# Nanobody variants against a Halomonas MarR regulator

The target is a MarR family transcriptional regulator from Halomonas, possibly just one domain of it.

Target sequence: MQVIGIPSGSEVKHSAYIDHIRSGACRRQQEAALAVLALSAQPLTRHEIAELAGMALSGACGRVAELLDLDYVEVAGTVKPAGVRSPRSTLQLTDKGRTEAARILEELAA

The site is mostly helical, with leucines and alanines bordered by charged residues and loops.

Starting nanobody: QVQLVESGGGLVQAGGSLRLSCAASGFSLSGSLTAWYRQAPGKEREWVAAIFTVGGPQRYADSVKGRFTISRDNAKNTVYLQMNSLKPEDTAVYYCNVLRVRPKNLLGYYWGQGTQVTVSA

Predicted complex (target, then binder):
């Protein structure tokens, strides 16, 4: 989704402007998540995606939810990392997601 | 200018060891995800190992687990692949592959030129 009509100025309103900025950042973060999953070549937790793609965990959770809904990503299983109380889902690319990630990486290399 | 240069390949007998290097210039590997891939003649390129950014894990393909070790030297801006107990089936061109990430954005995706590893029986 492209960001259109971002207000310029000295202040950020909480409402539509914040949502508009997040919508633009959402696309770049979705692309980063897909690329990181492609290069890892194995399933990653949301925490790992956040760390590798340089985003907050809350952002990674949002991006993963969107990518699951779009059928770019799927749950591969669960893991229980050391020092963690609850199992964490791991995520991997679907075939559709692999195609999109390849396109993203190819454009980045050009 | 961004550049990746692989080195350390060569001819070695089965059971031997080699250490591959991937040296980067123009950006820092500490902020990047680095992977090694290999491609044998007539086969598709396969993932071998990856080392993530600072504090992240190292991951290995099952076929090399326990024999290969990936590491990074930040002072030399170089990622290494230590290959022990080499087998003829490890014969391939080995490629360094780097994904450069900043918070919330992808900055670059690079491949090295490849370095030949040949393991004789």
């Amino acid at each position: 989704m492209q960001v259109i009509g971002i207000p310029s100025g000295s202040e950020v309103k909480h409402s539509a402007y914040i949502d508009h900025i997040r919508s633009g950042a959402c696309r770049r973060q979705q692309e980063a998540a897909l690329a990181v999953l492609a290069l890892s070549a194995q399933p990653l937790t949301r925490h790992e995606i956040a760390e590798l793609a340089g985003m907050a965990l809350s952002g990674a959770c949002g991006r993963v939810a969107e990518l699951l809904d779009l059928d770019y990503v799927e749950v591969a299983g669960t893991v229980k990392p050391a020092g963690v109380r609850s199992p964490r889902s791991t995520l991997q690319l679907t075939d559709k997601g692999r195609t999109e990630a390849a396109r993203i990486l190819e454009e980045l290399a050009a | 200018q961004v550049q990746l240069v692989e080195s350390g390949g060569g001819l070695v007998q089965a059971g031997g060891s080699l250490r591959l290097s991937c040296a980067a210039s123009g950006f820092s590997l500490s902020g990047s995800l680095t992977a090694w891939y290999r491609q044998a003649p007539g086969k598709e390129r396969e993932w071998v190992a990856a080392i993530f950014t600072v504090g992240g894990p190292q991951r290995y393909a099952d076929s090399v687990k326990g024999r290969f070790t990936i590491s990074r030297d930040n002072a030399k801006n170089t990622v290494y692949l230590q290959m022990n107990s080499l087998k003829p089936e490890d014969t391939a061109v080995y490629y360094c592959n780097v994904l450069r990430v900043r918070p919330k954005n992808l900055l670059g995706y690079y491949w090295g030129q490849g370095t030949q590893v040949t393991v004789s029986a």

All structures and binding changes here are computed, not measured. Numbering is sequential along each chain rather than by an antibody scheme.

## p.Arg102Gly

Problem: Is p.Arg102Gly worth synthesizing for tighter binding?

Solution: Probably not; predicted binding looks unchanged. Arg102 in the binder's CDR3 has no steady target contact, and glycine only grazes target Ala53, so the long, charged side chain seems dispensable. The starting design remains the running best.

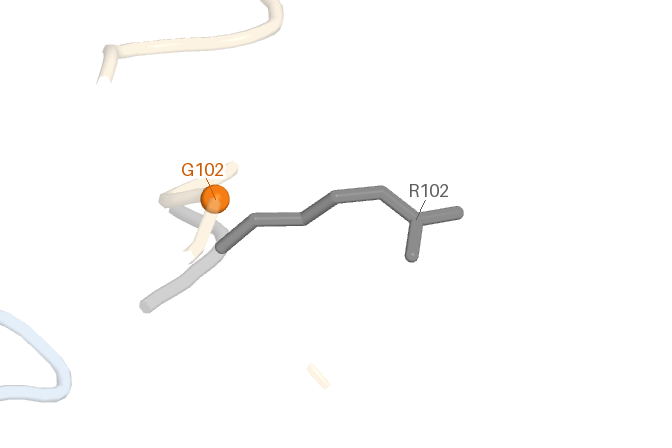
The p.Arg102Gly site, with the old side chain gray and the new residue orange; target residues, blue in these close-ups, are too distant to appear. Only one of the repeated predictions is pictured each time, with dashes for its possible hydrogen bonds; the description keeps to bonds found in a majority of the models.

## p.Gly108Ser

Problem: What does p.Gly108Ser do to the interaction?

Solution: It tightens the predicted interaction, and this variant becomes the running best. Neither residue at this CDR3 position makes steady target contact. Elsewhere, binder framework Trp47 gains packing against target Ser40 and Gln42 and a hydrogen bond to the target Leu39 backbone. Serine, being less flexible than glycine, may help indirectly by restraining the loop.

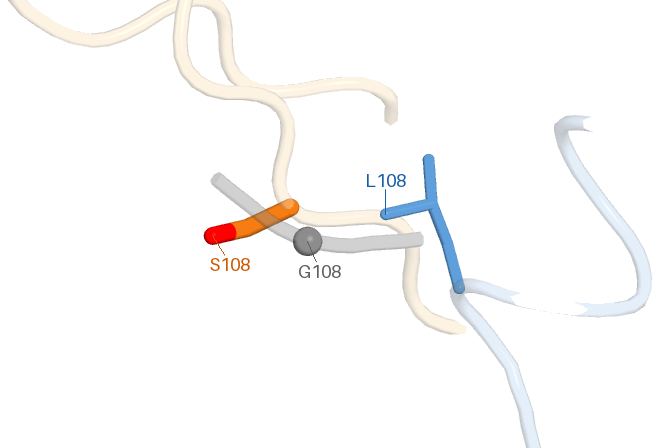
The p.Gly108Ser replacement beside target Leu108.

## p.Tyr109Glu

Problem: Could you say whether p.Tyr109Glu is a favourable change?

Solution: No, it is predicted to be highly unfavourable and is dropped. Tyr109 in the binder's CDR3 rests against target Leu39, Leu105 and Leu108, whereas the variant cannot be placed with confidence. A charged carboxylate probably suits this hydrophobic patch poorly.

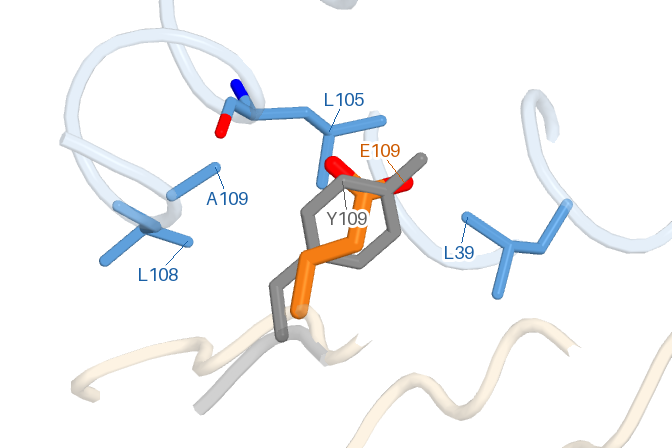
The p.Tyr109Glu variant overlaid on the earlier pose, with target Leu39, Leu105, Leu108 and Ala109.

## p.Leu33His

Problem: Does p.Leu33His merit synthesis if the goal is tighter binding?

Solution: Yes, predicted binding improves, making this the running best. In the binder's CDR1, Leu33 contacts target Leu39. Histidine keeps that contact, adds packing against target Leu52 and hydrogen-bonds to its backbone. A ring that both packs and bonds plausibly explains the gain.

Elsewhere, binder Ala35 reaches target Leu39, and binder Arg59 hydrogen-bonds to target Gln42. Binder Trp47, Phe52 and Tyr109 lose contact with target Gln42, Leu44 and Leu39, respectively.

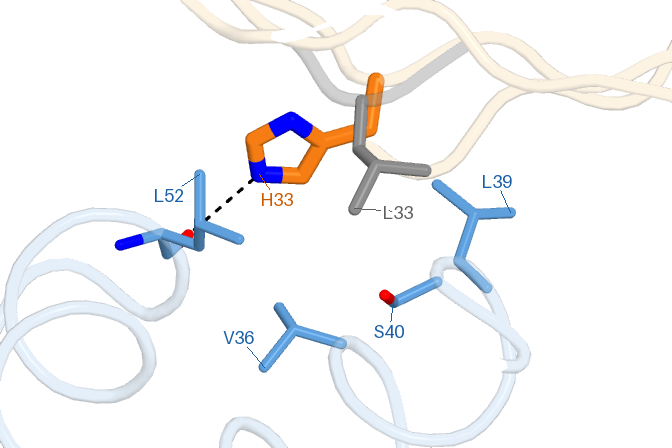
The p.Leu33His replacement among target Val36, Leu39, Ser40 and Leu52.

## p.Gly55Lys/p.Ser108Lys

Problem: Say what p.Gly55Lys/p.Ser108Lys does to the interaction.

Solution: It loosens the modelled interaction, so neither lysine is kept. Binder positions 55 in CDR2 and 108 in CDR3 lack steady target contacts before and after. Contacts therefore do not explain the loss, and neither replacement can be singled out.

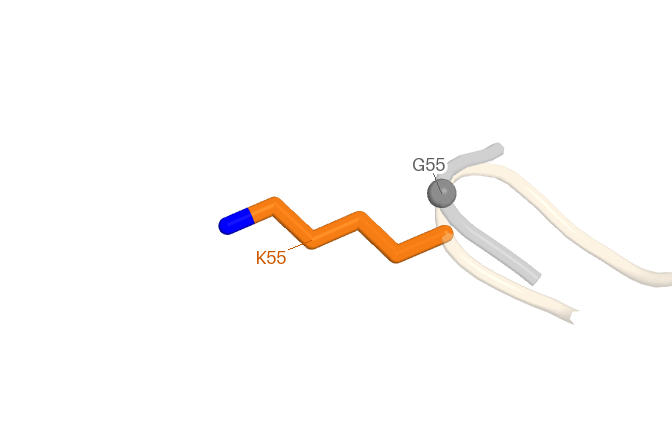
The p.Gly55Lys replacement, with no target residue close enough to draw.

## p.Phe52Leu/p.Tyr109Glu

Problem: Is p.Phe52Leu/p.Tyr109Glu a favourable change?

Solution: No, the prediction is strongly unfavourable, and the pair is discarded. Phe52 in the binder's CDR2 lies against target Leu39, Ser40 and Leu52, and binder Tyr109 against target Leu105 and Leu108. The variant has no reliable pose. Glu109 alone had the same effect in an earlier background, so this says little about leucine at binder position 52.

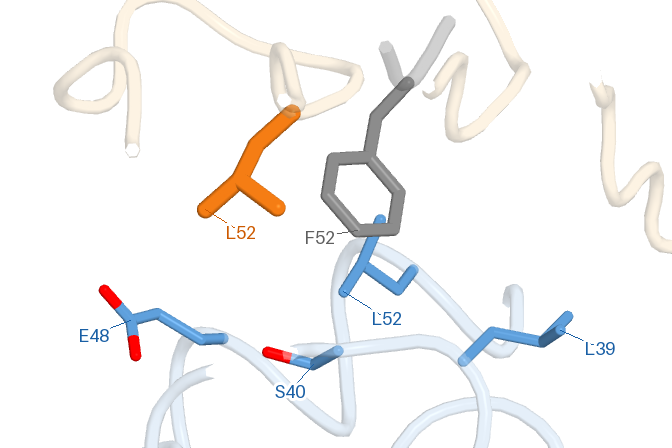
The p.Phe52Leu replacement near target Leu39, Ser40, Glu48 and Leu52.

## p.Thr53Gly

Problem: Is p.Thr53Gly worth making for tighter binding?

Solution: Probably not; computed binding is about the same, and the running best stands. Neither threonine nor glycine at this CDR2 position holds a target contact, suggesting that the side chain contributes little.

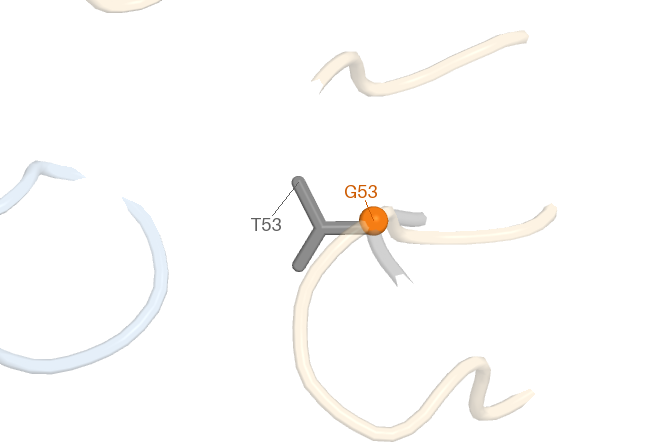
The p.Thr53Gly site, with no target residue within drawing range.

## p.Tyr109Val

Problem: How does p.Tyr109Val affect the interaction?

Solution: It greatly loosens the predicted interaction and is not kept. Valine retains binder Tyr109's contacts with target Leu105 and Leu108 and adds target Ala109, so lost partners do not explain the drop. A short, branched side chain may cover these residues less well than a broad aromatic ring.

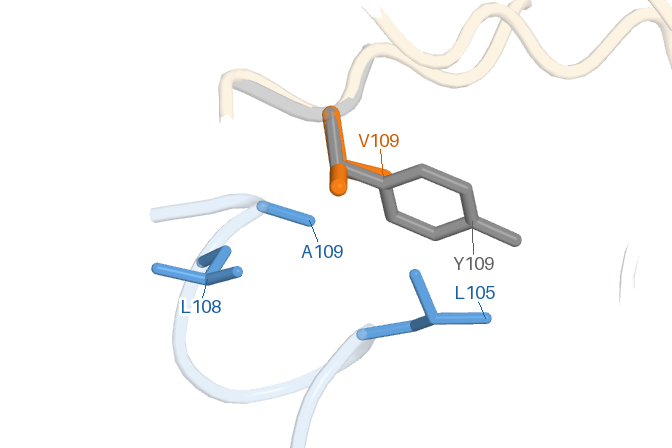
The p.Tyr109Val replacement against target Leu105, Leu108 and Ala109.

## p.Phe52Ile/p.Tyr109Ile

Problem: Could you say whether p.Phe52Ile/p.Tyr109Ile is favourable?

Solution: No, it is computed to be very unfavourable, so the running best stays. The binder gives up the Phe52 ring at target Leu39, Ser40 and Leu52 and the Tyr109 ring at target Leu105 and Leu108, and no dependable pose emerges. Isoleucine is hydrophobic but may have the wrong shape at either or both positions.

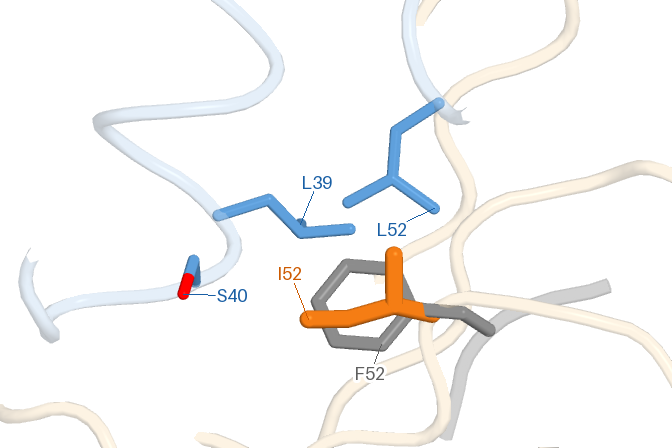
The p.Phe52Ile replacement overlaid on the earlier pose, with target Leu39, Ser40 and Leu52.

## p.His33Ser

Problem: Is p.His33Ser worth synthesizing to tighten binding?

Solution: No, it is predicted to bind far worse, and histidine stays. Binder Ser33 only brushes target Leu39 and Leu52 and loses the hydrogen bond to the latter's backbone. Polarity alone seems insufficient without the size to reach and pack.

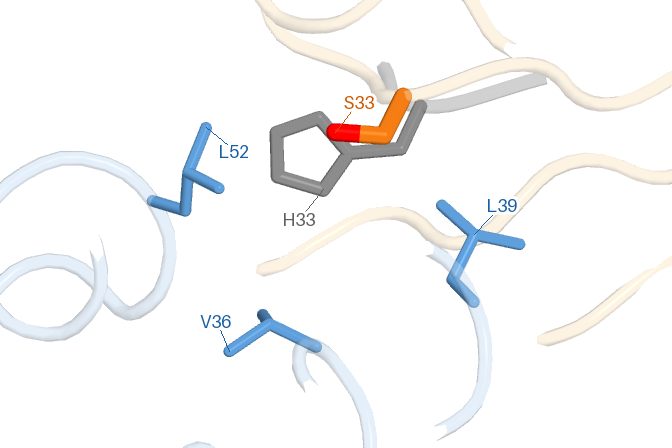
The p.His33Ser replacement near target Val36, Leu39 and Leu52.

## p.Tyr109Pro

Problem: Say what p.Tyr109Pro does to the interaction.

Solution: It sharply loosens the modelled interaction and is set aside. Without binder Tyr109 against target Leu105 and Leu108, the complex has no trustworthy pose. Proline removes the aromatic surface and may also distort the CDR3 backbone.

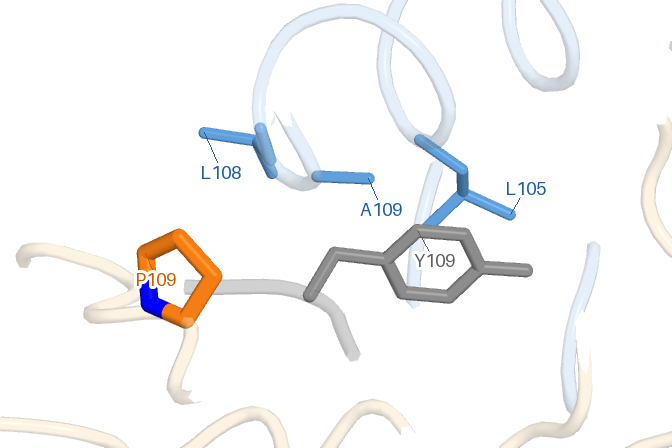
The p.Tyr109Pro replacement with target Leu105, Leu108 and Ala109.

## p.Leu107Trp

Problem: Would p.Leu107Trp be a favourable change?

Solution: No, it is predicted to be severely unfavourable, so leucine stays. Leu107 in the binder's CDR3 nestles against target Glu31, Ala32 and Leu108, while the tryptophan variant's placement is uncertain. The large indole probably does not fit between these helical residues.

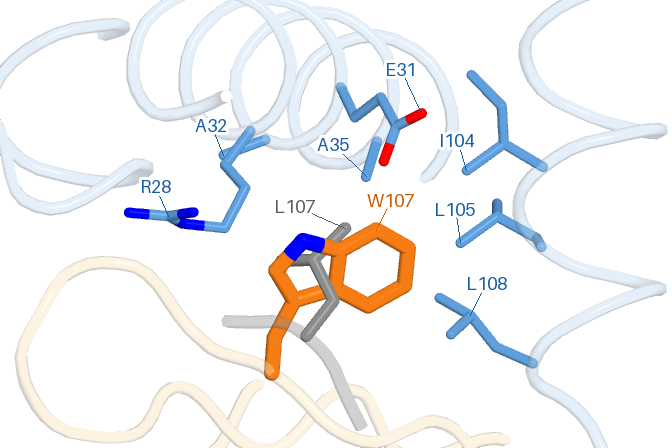
The p.Leu107Trp variant overlaid on the earlier pose, with target Arg28, Glu31, Ala32, Ala35, Ile104, Leu105 and Leu108.

## p.Phe52Met/p.Tyr109Val

Problem: Is p.Phe52Met/p.Tyr109Val worth making for tighter binding?

Solution: No, it is expected to bind worse and is not adopted. Binder Met52 keeps phenylalanine's partners. Binder Val109 contacts target Leu105, Leu108 and Ala109 and forms a backbone-to-backbone hydrogen bond with target Ala110, but binder His33 loses target Leu39. The drop is milder than with valine alone, so flexible methionine may partly offset the missing tyrosine.

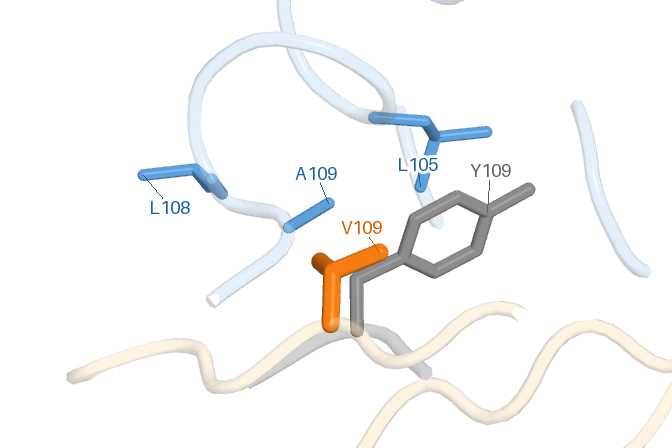
The p.Tyr109Val replacement beside target Leu105, Leu108 and Ala109.

## p.Tyr109Ile

Problem: What does p.Tyr109Ile do to the interaction?

Solution: It loosens the predicted interaction, so tyrosine stays. Binder Ile109 keeps target Leu105 and Leu108, adds target Ile104 and Ala109, and forms a backbone hydrogen bond with target Ala110. Binder Trp47 gains packing against target Leu39, and binder Trp111 bonds to the target Leu105 backbone, while binder His33 loses target Leu39. Isoleucine's extra bulk may explain why it costs less than valine, yet its new contacts apparently cannot replace the ring.

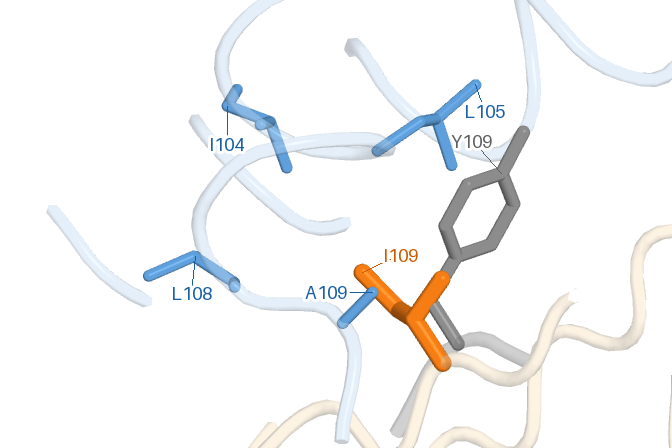
The p.Tyr109Ile replacement among target Ile104, Leu105, Leu108 and Ala109.

## p.Lys104Gln

Problem: Could you say whether p.Lys104Gln is a favourable change?

Solution: It is predicted to be neutral, leaving the running best in place. Both residues at this CDR3 position hydrogen-bond to target Arg28 through the binder's backbone, which probably makes the side-chain swap unimportant.

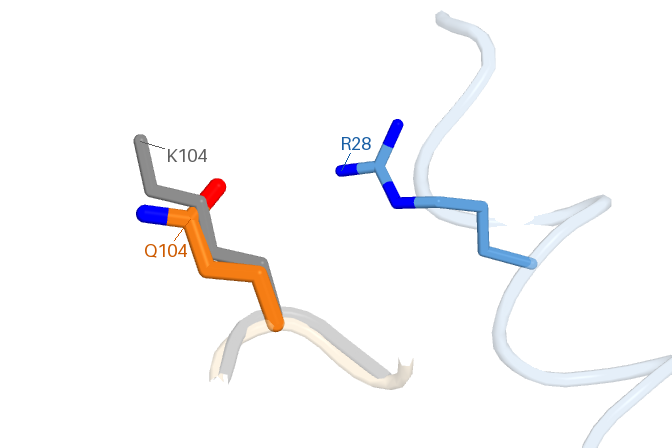
The p.Lys104Gln replacement beside target Arg28.

## p.Phe52Leu/p.Pro57Leu

Problem: Is p.Phe52Leu/p.Pro57Leu worth synthesizing for tighter binding?

Solution: Yes, predicted binding improves, and this variant becomes the running best. In the binder's CDR2, Leu52 keeps phenylalanine's contacts with target Ser40 and Leu52 but loses target Leu39. Binder Leu57 lightly touches target Leu44 and Glu48, where proline had no steady contact. Binder Trp47 regains target Gln42, and binder Tyr109 adds target Ala109. The loop may settle more comfortably, but neither replacement can be credited alone.

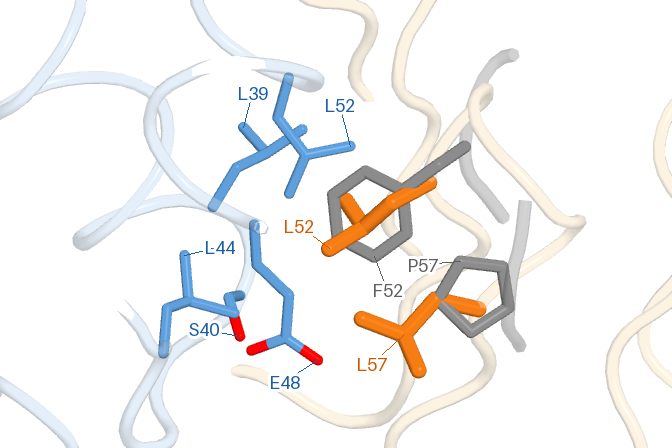
The p.Phe52Leu/p.Pro57Leu replacements with target Leu39, Ser40, Leu44, Glu48 and Leu52.

## The overall best design

The best design carries p.Leu33His/p.Phe52Leu/p.Pro57Leu/p.Gly108Ser. It is predicted to bind far better than the start, with a confidently modelled interface.

Final sequence: QVQLVESGGGLVQAGGSLRLSCAASGFSLSGSHTAWYRQAPGKEREWVAAILTVGGLQRYADSVKGRFTISRDNAKNTVYLQMNSLKPEDTAVYYCNVLRVRPKNLLSYYWGQGTQVTVSA

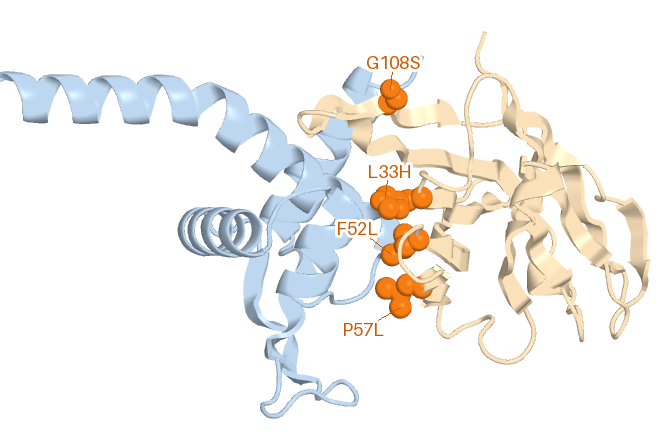
The final complex, with the target pale blue, the binder pale orange and the changed side chains as orange spheres.

## What this target wants from a binder

The predictions favour aromatic tyrosine at binder position 109 against target Leu105 and Leu108, with leucine at binder position 107 beside it. At binder position 33 they favour histidine, which packs against target Leu39 and Leu52 and bonds to the latter's backbone. They also favour serine at binder position 108 and leucines at 52 and 57 as a pair.

Unvaried binder residues complete the modelled interface. Trp47 covers target residues 39 to 42, Leu99 meets target Ala35, Val36 and Leu39, Arg59 forms a salt bridge with target Glu48, and Asn105 bonds to the backbone of target Ala53 and Gly54.

On the binder, the predictions argue against glutamate, proline, valine or isoleucine at 109, serine at 33, tryptophan at 107, and paired lysines at 55 and 108. The replacements tried at 53, 102 and 104 make little predicted difference.